Fitting a nanobody to a Chloroflexota protein

The target is a pyridoxamine 5'-phosphate oxidase N-terminal domain-containing protein from a Chloroflexota bacterium. All structures and binding effects described here are inferred by computation, not observed.

Target sequence: MIKLTPEIQKYVNNALSDGFPMILCSVDEDNKPSLTYYGSTQVHRNDELAIWVRNPNSGTLNRIANNQNVALLYRNIPEHLGWQFHGRAIIVTDPEVALNIYNNSPKLERDRDPEMLGKALIIELDSVTGRNVEMKR

Starting nanobody: QVQLVESGGGLVQAGGSLRLSCAASGSTSSIRHMGWYRQAPGKQRDFLAVITRRGRALYADSVKGRFTISRDNAKNTAYLQMNSLKVEDTAVYYCAAISPDGRKFNYWGQGTQVTVSS

Modelled complex:
């Protein structure tokens, strides 16, 4: 059962402004992992995260098209917080859903993609683990 | 502060066309996106279209091909050209705009009624 707590939602939604942008791991067809910072990582639902990927030609989007499995890492050393998220990433095709994810992204991220050229991802969470946290679907 | 005023609504026969306007006034230099929504009685407000400052437009599937959003930045005005109107397009149409400090549409017009008769 996945239900993100108010604490997790707060820190995830403020990760970029707090100086702790989250890292996404995606895997290519040769099982080679790639790590990428995404400052737009945000809570979408109690069991989902979302990302606005500013570059529509990003390698992340290509990898996800072939393998939806992703992990995300949040780490805030001063607050002694850390969470690993596992899930399946979906490239959003509904224009209204994509617009909402874009608009909920930090201003800094929207300023770097003012024409909304990027793509939205939704991550359906399968597990969340960390200090005194264990959630599984 | 930004104020939005819609105009151009009214009664139109099915198959006809109508052009809505949304004039923005006040602190308009920071408006990035302008959009159109509608709400029929007893229904939730529906997204129709959004346009960026440079003219990139996105449309809901239900109106794609029939409606065209445009804007004139010199006049701070957005337009919605509605063609091939159907009775189910009957609704109150709302203009919306977002400022750089907001995360969602921050400004809404009061709405203009569009009624499509058979």
């Amino acid at each position: 059962m996945i239900k993100l707590t108010p604490e997790i939602q707060k820190y995830v939604n403020n990760a970029l402004s707090d100086g702790f942008p989250m890292i996404l791991c995606s895997v290519d067809e040769d099982n080679k992992p790639s790590l990428t910072y995404y400052g737009s990582t945000q809570v979408h639902r109690n069991d989902e995260l979302a990302i606005w990927v500013r570059n529509p030609n990003s390698g992340t989007l290509n990898r996800i098209a072939n393998n939806q499995n992703v992990a995300l890492l949040y780490r805030n050393i001063p607050e002694h917080l850390g969470w690993q998220f596992h899930g399946r990433a979906i490239i959003v095709t509904d224009p209204e859903v994509a617009l909402n994810i874009y608009n909920n992204s930090p201003k800094l991220e929207r300023d770097r993609d003012p024409e909304m050229l990027g793509k939205a991802l939704i991550i359906e969470l399968d597990s969340v683990t960390g200090r005194n946290v264990e959630m599984k679907r | 502060q930004v104020q939005l005023v819609e105009s151009g609504g009214g009664l139109v026969q099915a198959g006809g066309s109508l052009r809505l306007s949304c004039a923005a006034s006040g602190s308009t230099s920071s408006i990035r996106h302008m959009g159109w929504y509608r709400q029929a009685p007893g229904k939730q407000r529906d997204f129709l279209a959004v346009i960026t400052r440079r003219g990139r437009a996105l449309y809901a599937d239900s109106v794609k091909g029939r409606f065209t959003i445009s804007r004139d930045n010199a006049k701070n005005t957005a337009y919605l050209q509605m063609n091939s109107l159907k009775v189910e397009d009957t609704a109150v149409y709302y203009c919306a705009a977002i400022s750089p400090d907001g995360r969602k549409f921050n400004y809404w017009g009061q709405g203009t009624q569009v009624t499509v008769s058979s």

Numbering runs sequentially along each chain, without an antibody scheme. The binder's CDR2 meets a target loop, with Thr52, Arg54 and Arg56 all hydrogen-bonding to the target's Glu115. Binder residues Phe47, Val50 and Phe105 rest against the target's helical Leu99. In CDR1, His33 touches the target's Tyr102 and Met116, and Arg32 forms a salt bridge with its Asp111. CDR3 reaches the target's Asn103, Asn104 and Arg110. This design is the first running best, and all replacements are in the binder.

1. Swap arginine 56 to tyrosine and the binder is predicted to end up much weaker. Arg56 hydrogen-bonds to the backbone of the target's Glu115 and Met116 and lies against its Leu117. The mutant has no reliable docked position, plausibly because tyrosine cannot reproduce arginine's flexible reach and multiple hydrogen-bond donors.

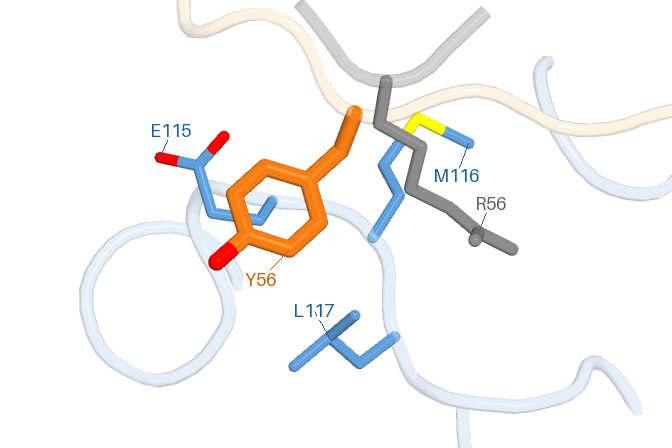
Arginine 56 to tyrosine near the target's Glu115, Met116 and Leu117, with the old side chain gray, the new one orange and target residues blue. Dashes in these pictures mark polar contacts in a single prediction; some don't hold up in repeat predictions, and the text doesn't count them.

2. The mutant with arginine 53 to serine, arginine 103 to isoleucine and phenylalanine 105 to valine is predicted to grip far less tightly. Originally, Arg53 grazes the target's Glu115, Arg103 bonds to the backbone of its Asn104, and Phe105 covers its Leu99. The new placement is uncertain, and lost charge or reduced hydrophobic cover could each contribute.

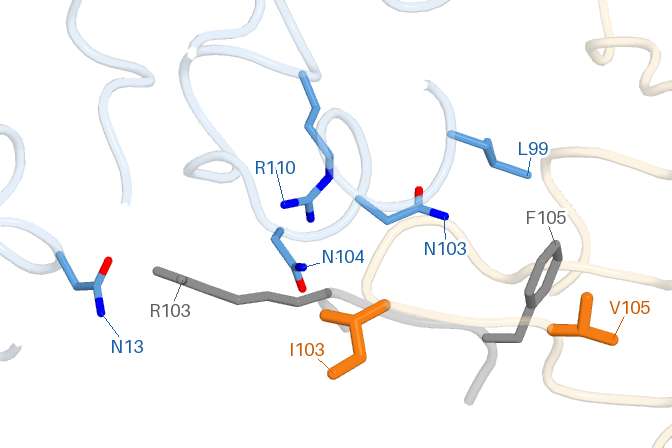
Arginine 103 to isoleucine and phenylalanine 105 to valine, with the target's Leu99, Asn103, Asn104 and Arg110.

3. With arginine 56 to tyrosine, proline 100 to glutamate and glycine 102 to glutamine, predicted binding is severely impaired. Pro100 had skimmed the target's Lys107 and Arg110, and Gly102 had bonded through its backbone to that arginine. No dependable fit emerges. Tyr56 is already damaging alone, so we learn little about the other two replacements.

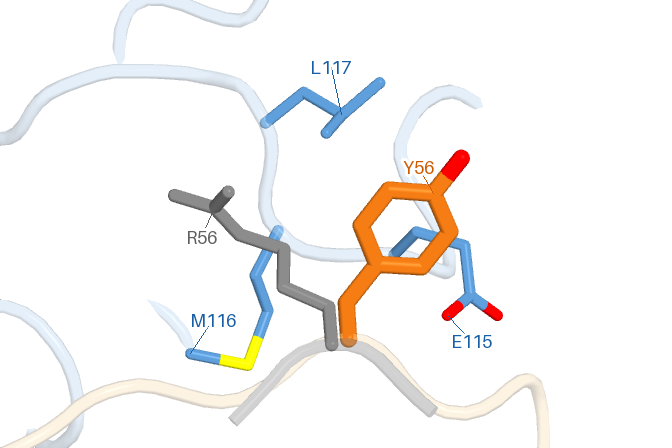
Arginine 56 to tyrosine, with the target's Glu115, Met116 and Leu117.

4. For arginine 53 to isoleucine, arginine 54 to threonine and proline 100 to phenylalanine, computed binding deteriorates sharply. Of the three original residues, Arg54 is the most engaged, lying along the target's Glu115 and bonding to it through the binder's backbone. The mutant's position is unresolved. Removing two positive charges near a glutamate is a possible cause.

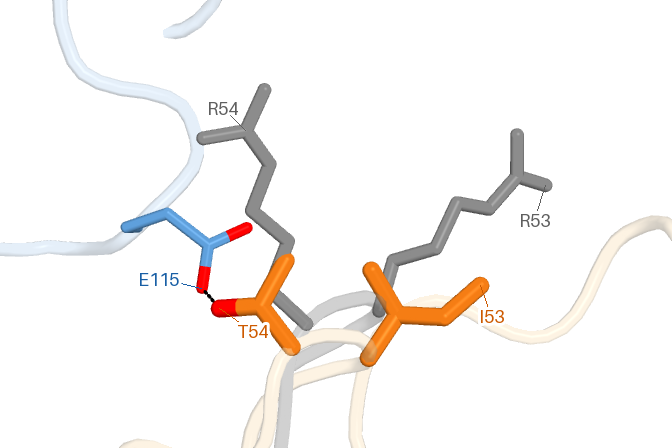
Arginine 54 to threonine and arginine 53 to isoleucine, near the target's Glu115.

5. Swap arginine 54 to tyrosine alone and the modelled binder ends up far weaker. It no longer docks convincingly. Tyrosine keeps the backbone atoms that bonded to the target's Glu115, so the arginine side chain itself seems to matter, through charge or shape.

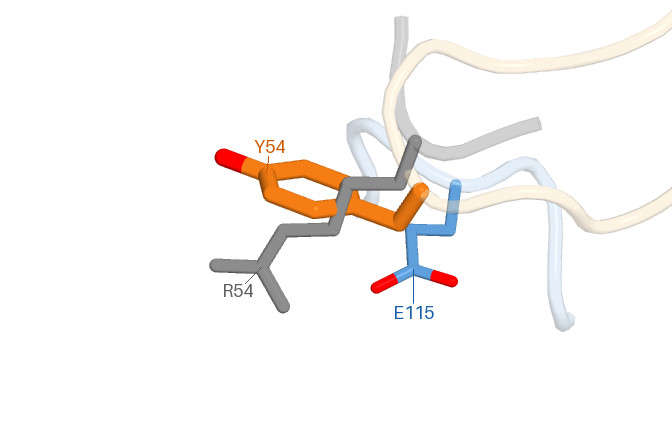
Arginine 54 to tyrosine, near the target's Glu115.

6. The mutant combining arginine 32 to leucine, arginine 54 to tyrosine and arginine 56 to isoleucine is expected to grip much less tightly. It removes the salt-bridge partner of the target's Asp111 and both arginines that bond to Glu115, and it cannot be placed with assurance. Tyr54 could suffice to explain this, leaving the separate cost of the others unknown.

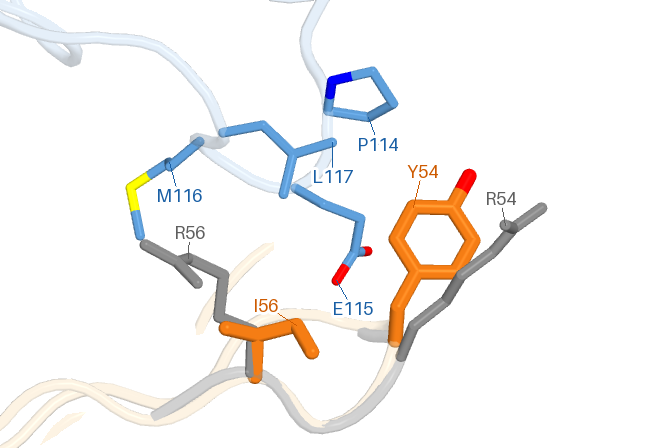
Arginine 56 to isoleucine and arginine 54 to tyrosine, laid onto the earlier design's pose beside target residues Pro114 to Leu117.

7. In predicted binding, the arginine 54 to serine mutant is heavily impaired. Again no trustworthy arrangement replaces the contact with the target's Glu115. Since a small side chain fares badly just as a bulky one does, crowding is an unlikely general explanation. Length and positive charge are probably what this position needs.

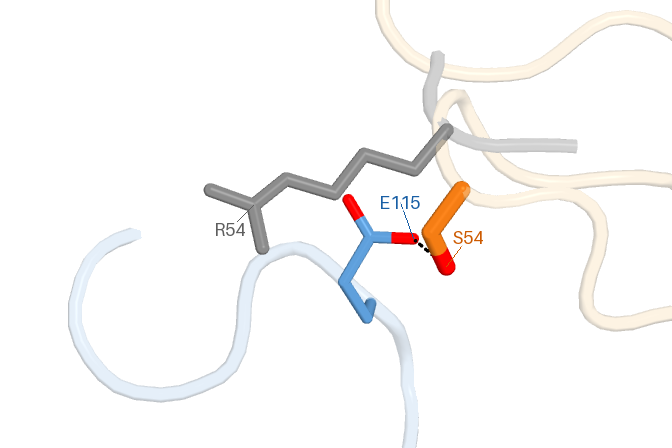
Arginine 54 to serine, near the target's Glu115.

8. For leucine 58 to tyrosine, tyrosine 59 to leucine and proline 100 to arginine, binding probably deteriorates. The original residues only brush the target, at Met116, Pro95 and the Lys107/Arg110 pair respectively, yet the mutant's docking is doubtful. Arg100 might be repelled by that positive pair, but the old contacts do not settle the cause.

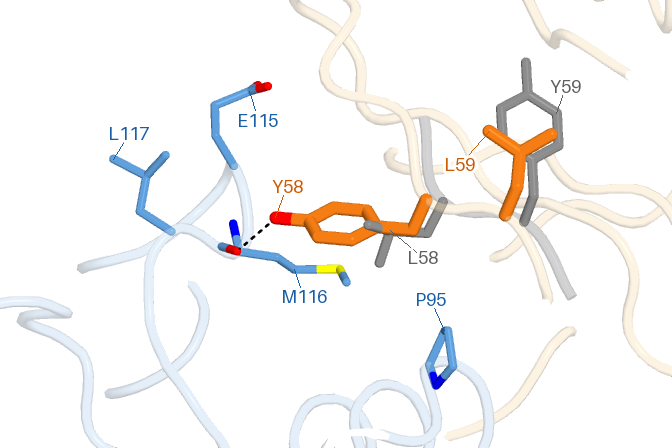
Leucine 58 to tyrosine and tyrosine 59 to leucine, with the target's Pro95, Glu115, Met116 and Leu117.

9. Swap threonine 52 to serine, tyrosine 59 to phenylalanine and aspartate 101 to arginine, and the binder is predicted to end up weaker. Thr52 had both bonded to and nestled against the target's Glu115, and serine keeps its hydroxyl but not its methyl. Arg101 also reverses a charge near the target's Lys107. Either could matter, but no firm model of the complex separates them.

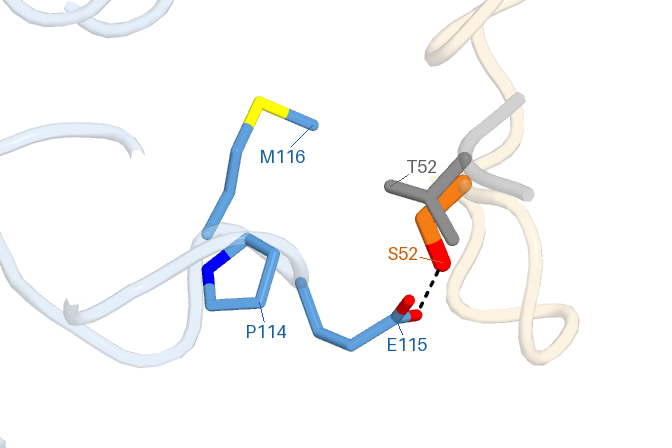
Threonine 52 to serine, with the target's Pro114, Glu115 and Met116.

10. The mutant with arginine 56 to phenylalanine, isoleucine 98 to arginine and arginine 103 to serine grips far less tightly in the prediction. It alters residues that met the target's Glu115 to Leu117 stretch, Asn103 and Asn104, and finds no clear seat. Phenylalanine's ring cannot donate Arg56's hydrogen bonds, although blame cannot be assigned to it alone.

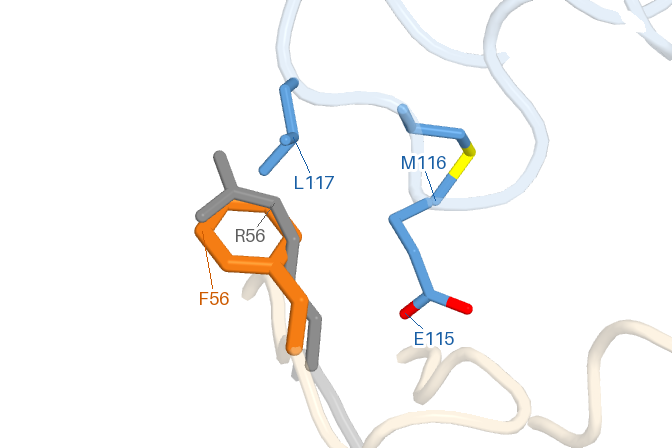
Arginine 56 to phenylalanine, with the target's Glu115, Met116 and Leu117.

11. With glycine 55 to tyrosine, predicted binding is about unchanged. Both residues make only glancing contact with the target's Glu115, suggesting that the ring has room but little to do. The binder's His33 loses touch with the target's Tyr102, and Arg56 loses its bond to the Glu115 backbone, at no evident cost. The starting design remains the running best.

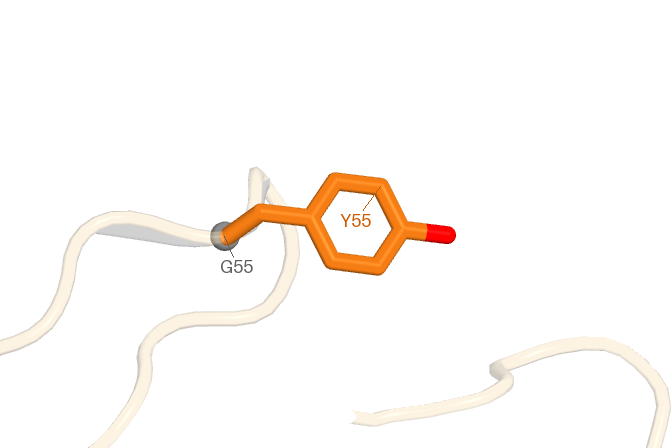
Glycine 55 to tyrosine, with no target residue close enough to be drawn.

12. For histidine 33 to leucine, computed binding improves greatly. Leucine gives up the target's Tyr102 but stays against its Met116, which the binder's Leu58 now also presses on. The binder's Arg32 trades its Asp111 salt bridge for a hydrogen bond to the target's Asn103. Meanwhile, binder residues Ile98 and Gly102 lose their respective holds on Asn103 and Arg110, and Arg103 approaches the like-charged Arg110. Despite these costs, a nonpolar side chain seems to suit the methionine better than polar histidine does. This mutant becomes the running best.

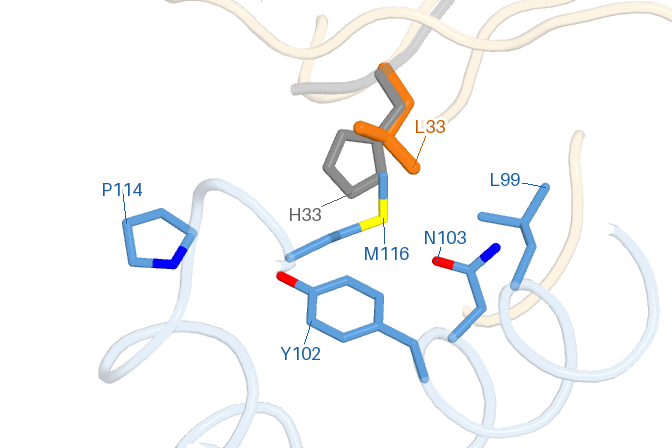
Histidine 33 to leucine, with the target's Leu99, Tyr102, Asn103, Pro114 and Met116.

13. Swap glycine 55 to serine, arginine 56 to proline and tyrosine 59 to valine, and the binder is expected to end up much weaker than the running best. Positions 55 and 59 stay marginal, while Pro56 keeps no lasting contact with the target and Arg54 loses its bond to Glu115. The binder's Arg32 returns from Asn103 to Asp111, and its Ala57 and Leu58 settle against the target's Met116 and Pro95. These additions evidently do not compensate, and proline is the likeliest, though unisolated, cause.

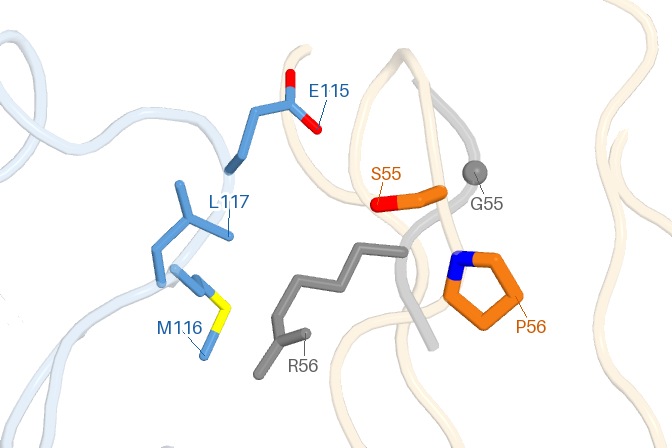
Arginine 56 to proline and glycine 55 to serine, with the target's Glu115, Met116 and Leu117.

14. The mutant with arginine 32 to serine, arginine 56 to phenylalanine and glycine 102 to alanine is predicted to grip far less tightly. Arg32 had bonded to the target's Asn103 and leaned on its Arg110, both of which Gly102 only skimmed. No credible placement results. Losing Arg56's bonds to the target backbone is again a plausible reason, even with Leu33 present.

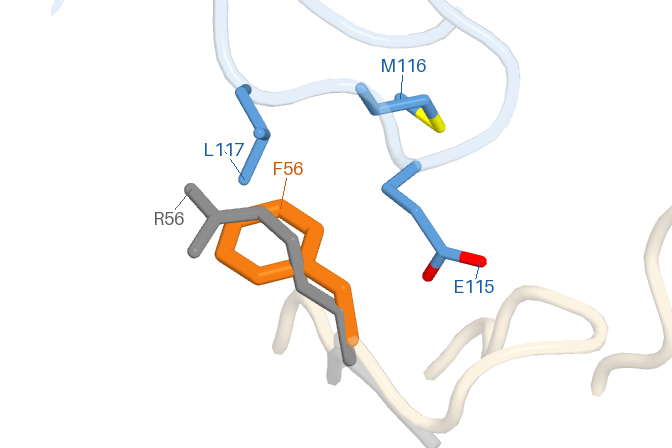
Arginine 56 to phenylalanine, with the target's Glu115, Met116 and Leu117.

15. With tyrosine 59 to arginine, proline 100 to aspartate and arginine 103 to lysine, modelled binding is greatly improved. Position 59 still just grazes the target's Pro95. Asp100 keeps the backbone bond that Pro100 makes to the target's Arg110 in the running best, and the binder's Gly102 regains its own. Lys103 stays against the target's Asn104, losing a hydrogen bond but also the close approach to Arg110. Better charge matching may explain the gain, though no replacement is isolated. All three are carried into the new running best.

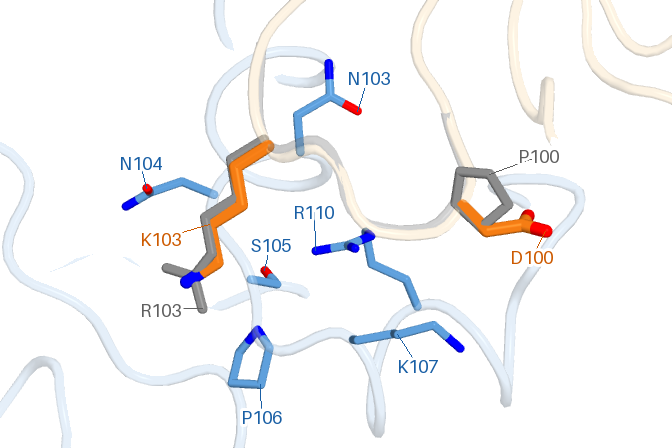
Arginine 103 to lysine and proline 100 to aspartate, with the target's Asn103, Asn104, Lys107 and Arg110.

16. For leucine 58 to isoleucine, binding probably persists about unchanged. Leucine rests on the target's Met116, whereas isoleucine only brushes it and Pro95. The binder's Thr52 also loses Met116, while its Arg56 and Lys103 add contact with the target's Glu115 and Asn103. These shifts appear to cancel, and Leu58 is kept.

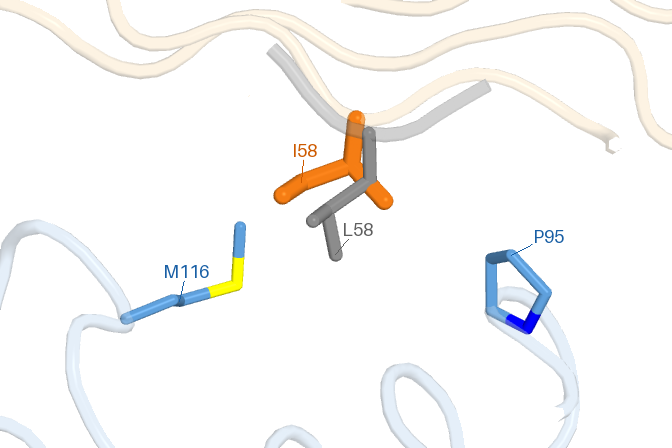
Leucine 58 to isoleucine, with the target's Pro95 and Met116.

The best design overall is mutant 15, carrying Leu33, Arg59, Asp100 and Lys103. Its interface is confidently modelled, and its predicted binding is far better than the starting design's.

Final sequence: QVQLVESGGGLVQAGGSLRLSCAASGSTSSIRLMGWYRQAPGKQRDFLAVITRRGRALRADSVKGRFTISRDNAKNTAYLQMNSLKVEDTAVYYCAAISDDGKKFNYWGQGTQVTVSS

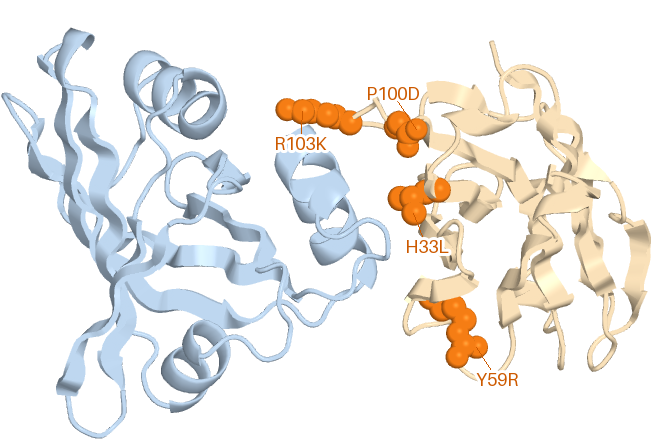
The final complex, with the target pale blue, the binder pale orange and side chains that differ from the start as orange spheres.

For this target, the predictions favor long, positive side chains facing the Glu115 loop. Keep the binder's Arg54 and Arg56, the clearest requirements, with Thr52 hydrogen-bonding alongside. They also favor nonpolar cover for the target's Met116, from leucine at binder position 33 and leucine or isoleucine at 58, while Phe47 and Val50 cover the target's Leu99.

Near the target's Lys107 and Arg110, the favored CDR3 has aspartates at 100 and 101, glycine at 102 and lysine at 103, with Arg32 from CDR1 bonding to the target's Asn103. The evidence here comes from combinations and is less certain. Avoid tyrosine or serine at binder position 54 and ring side chains at 56, be wary of extra positive charge at 100 or 101, and expect little from added bulk at 55.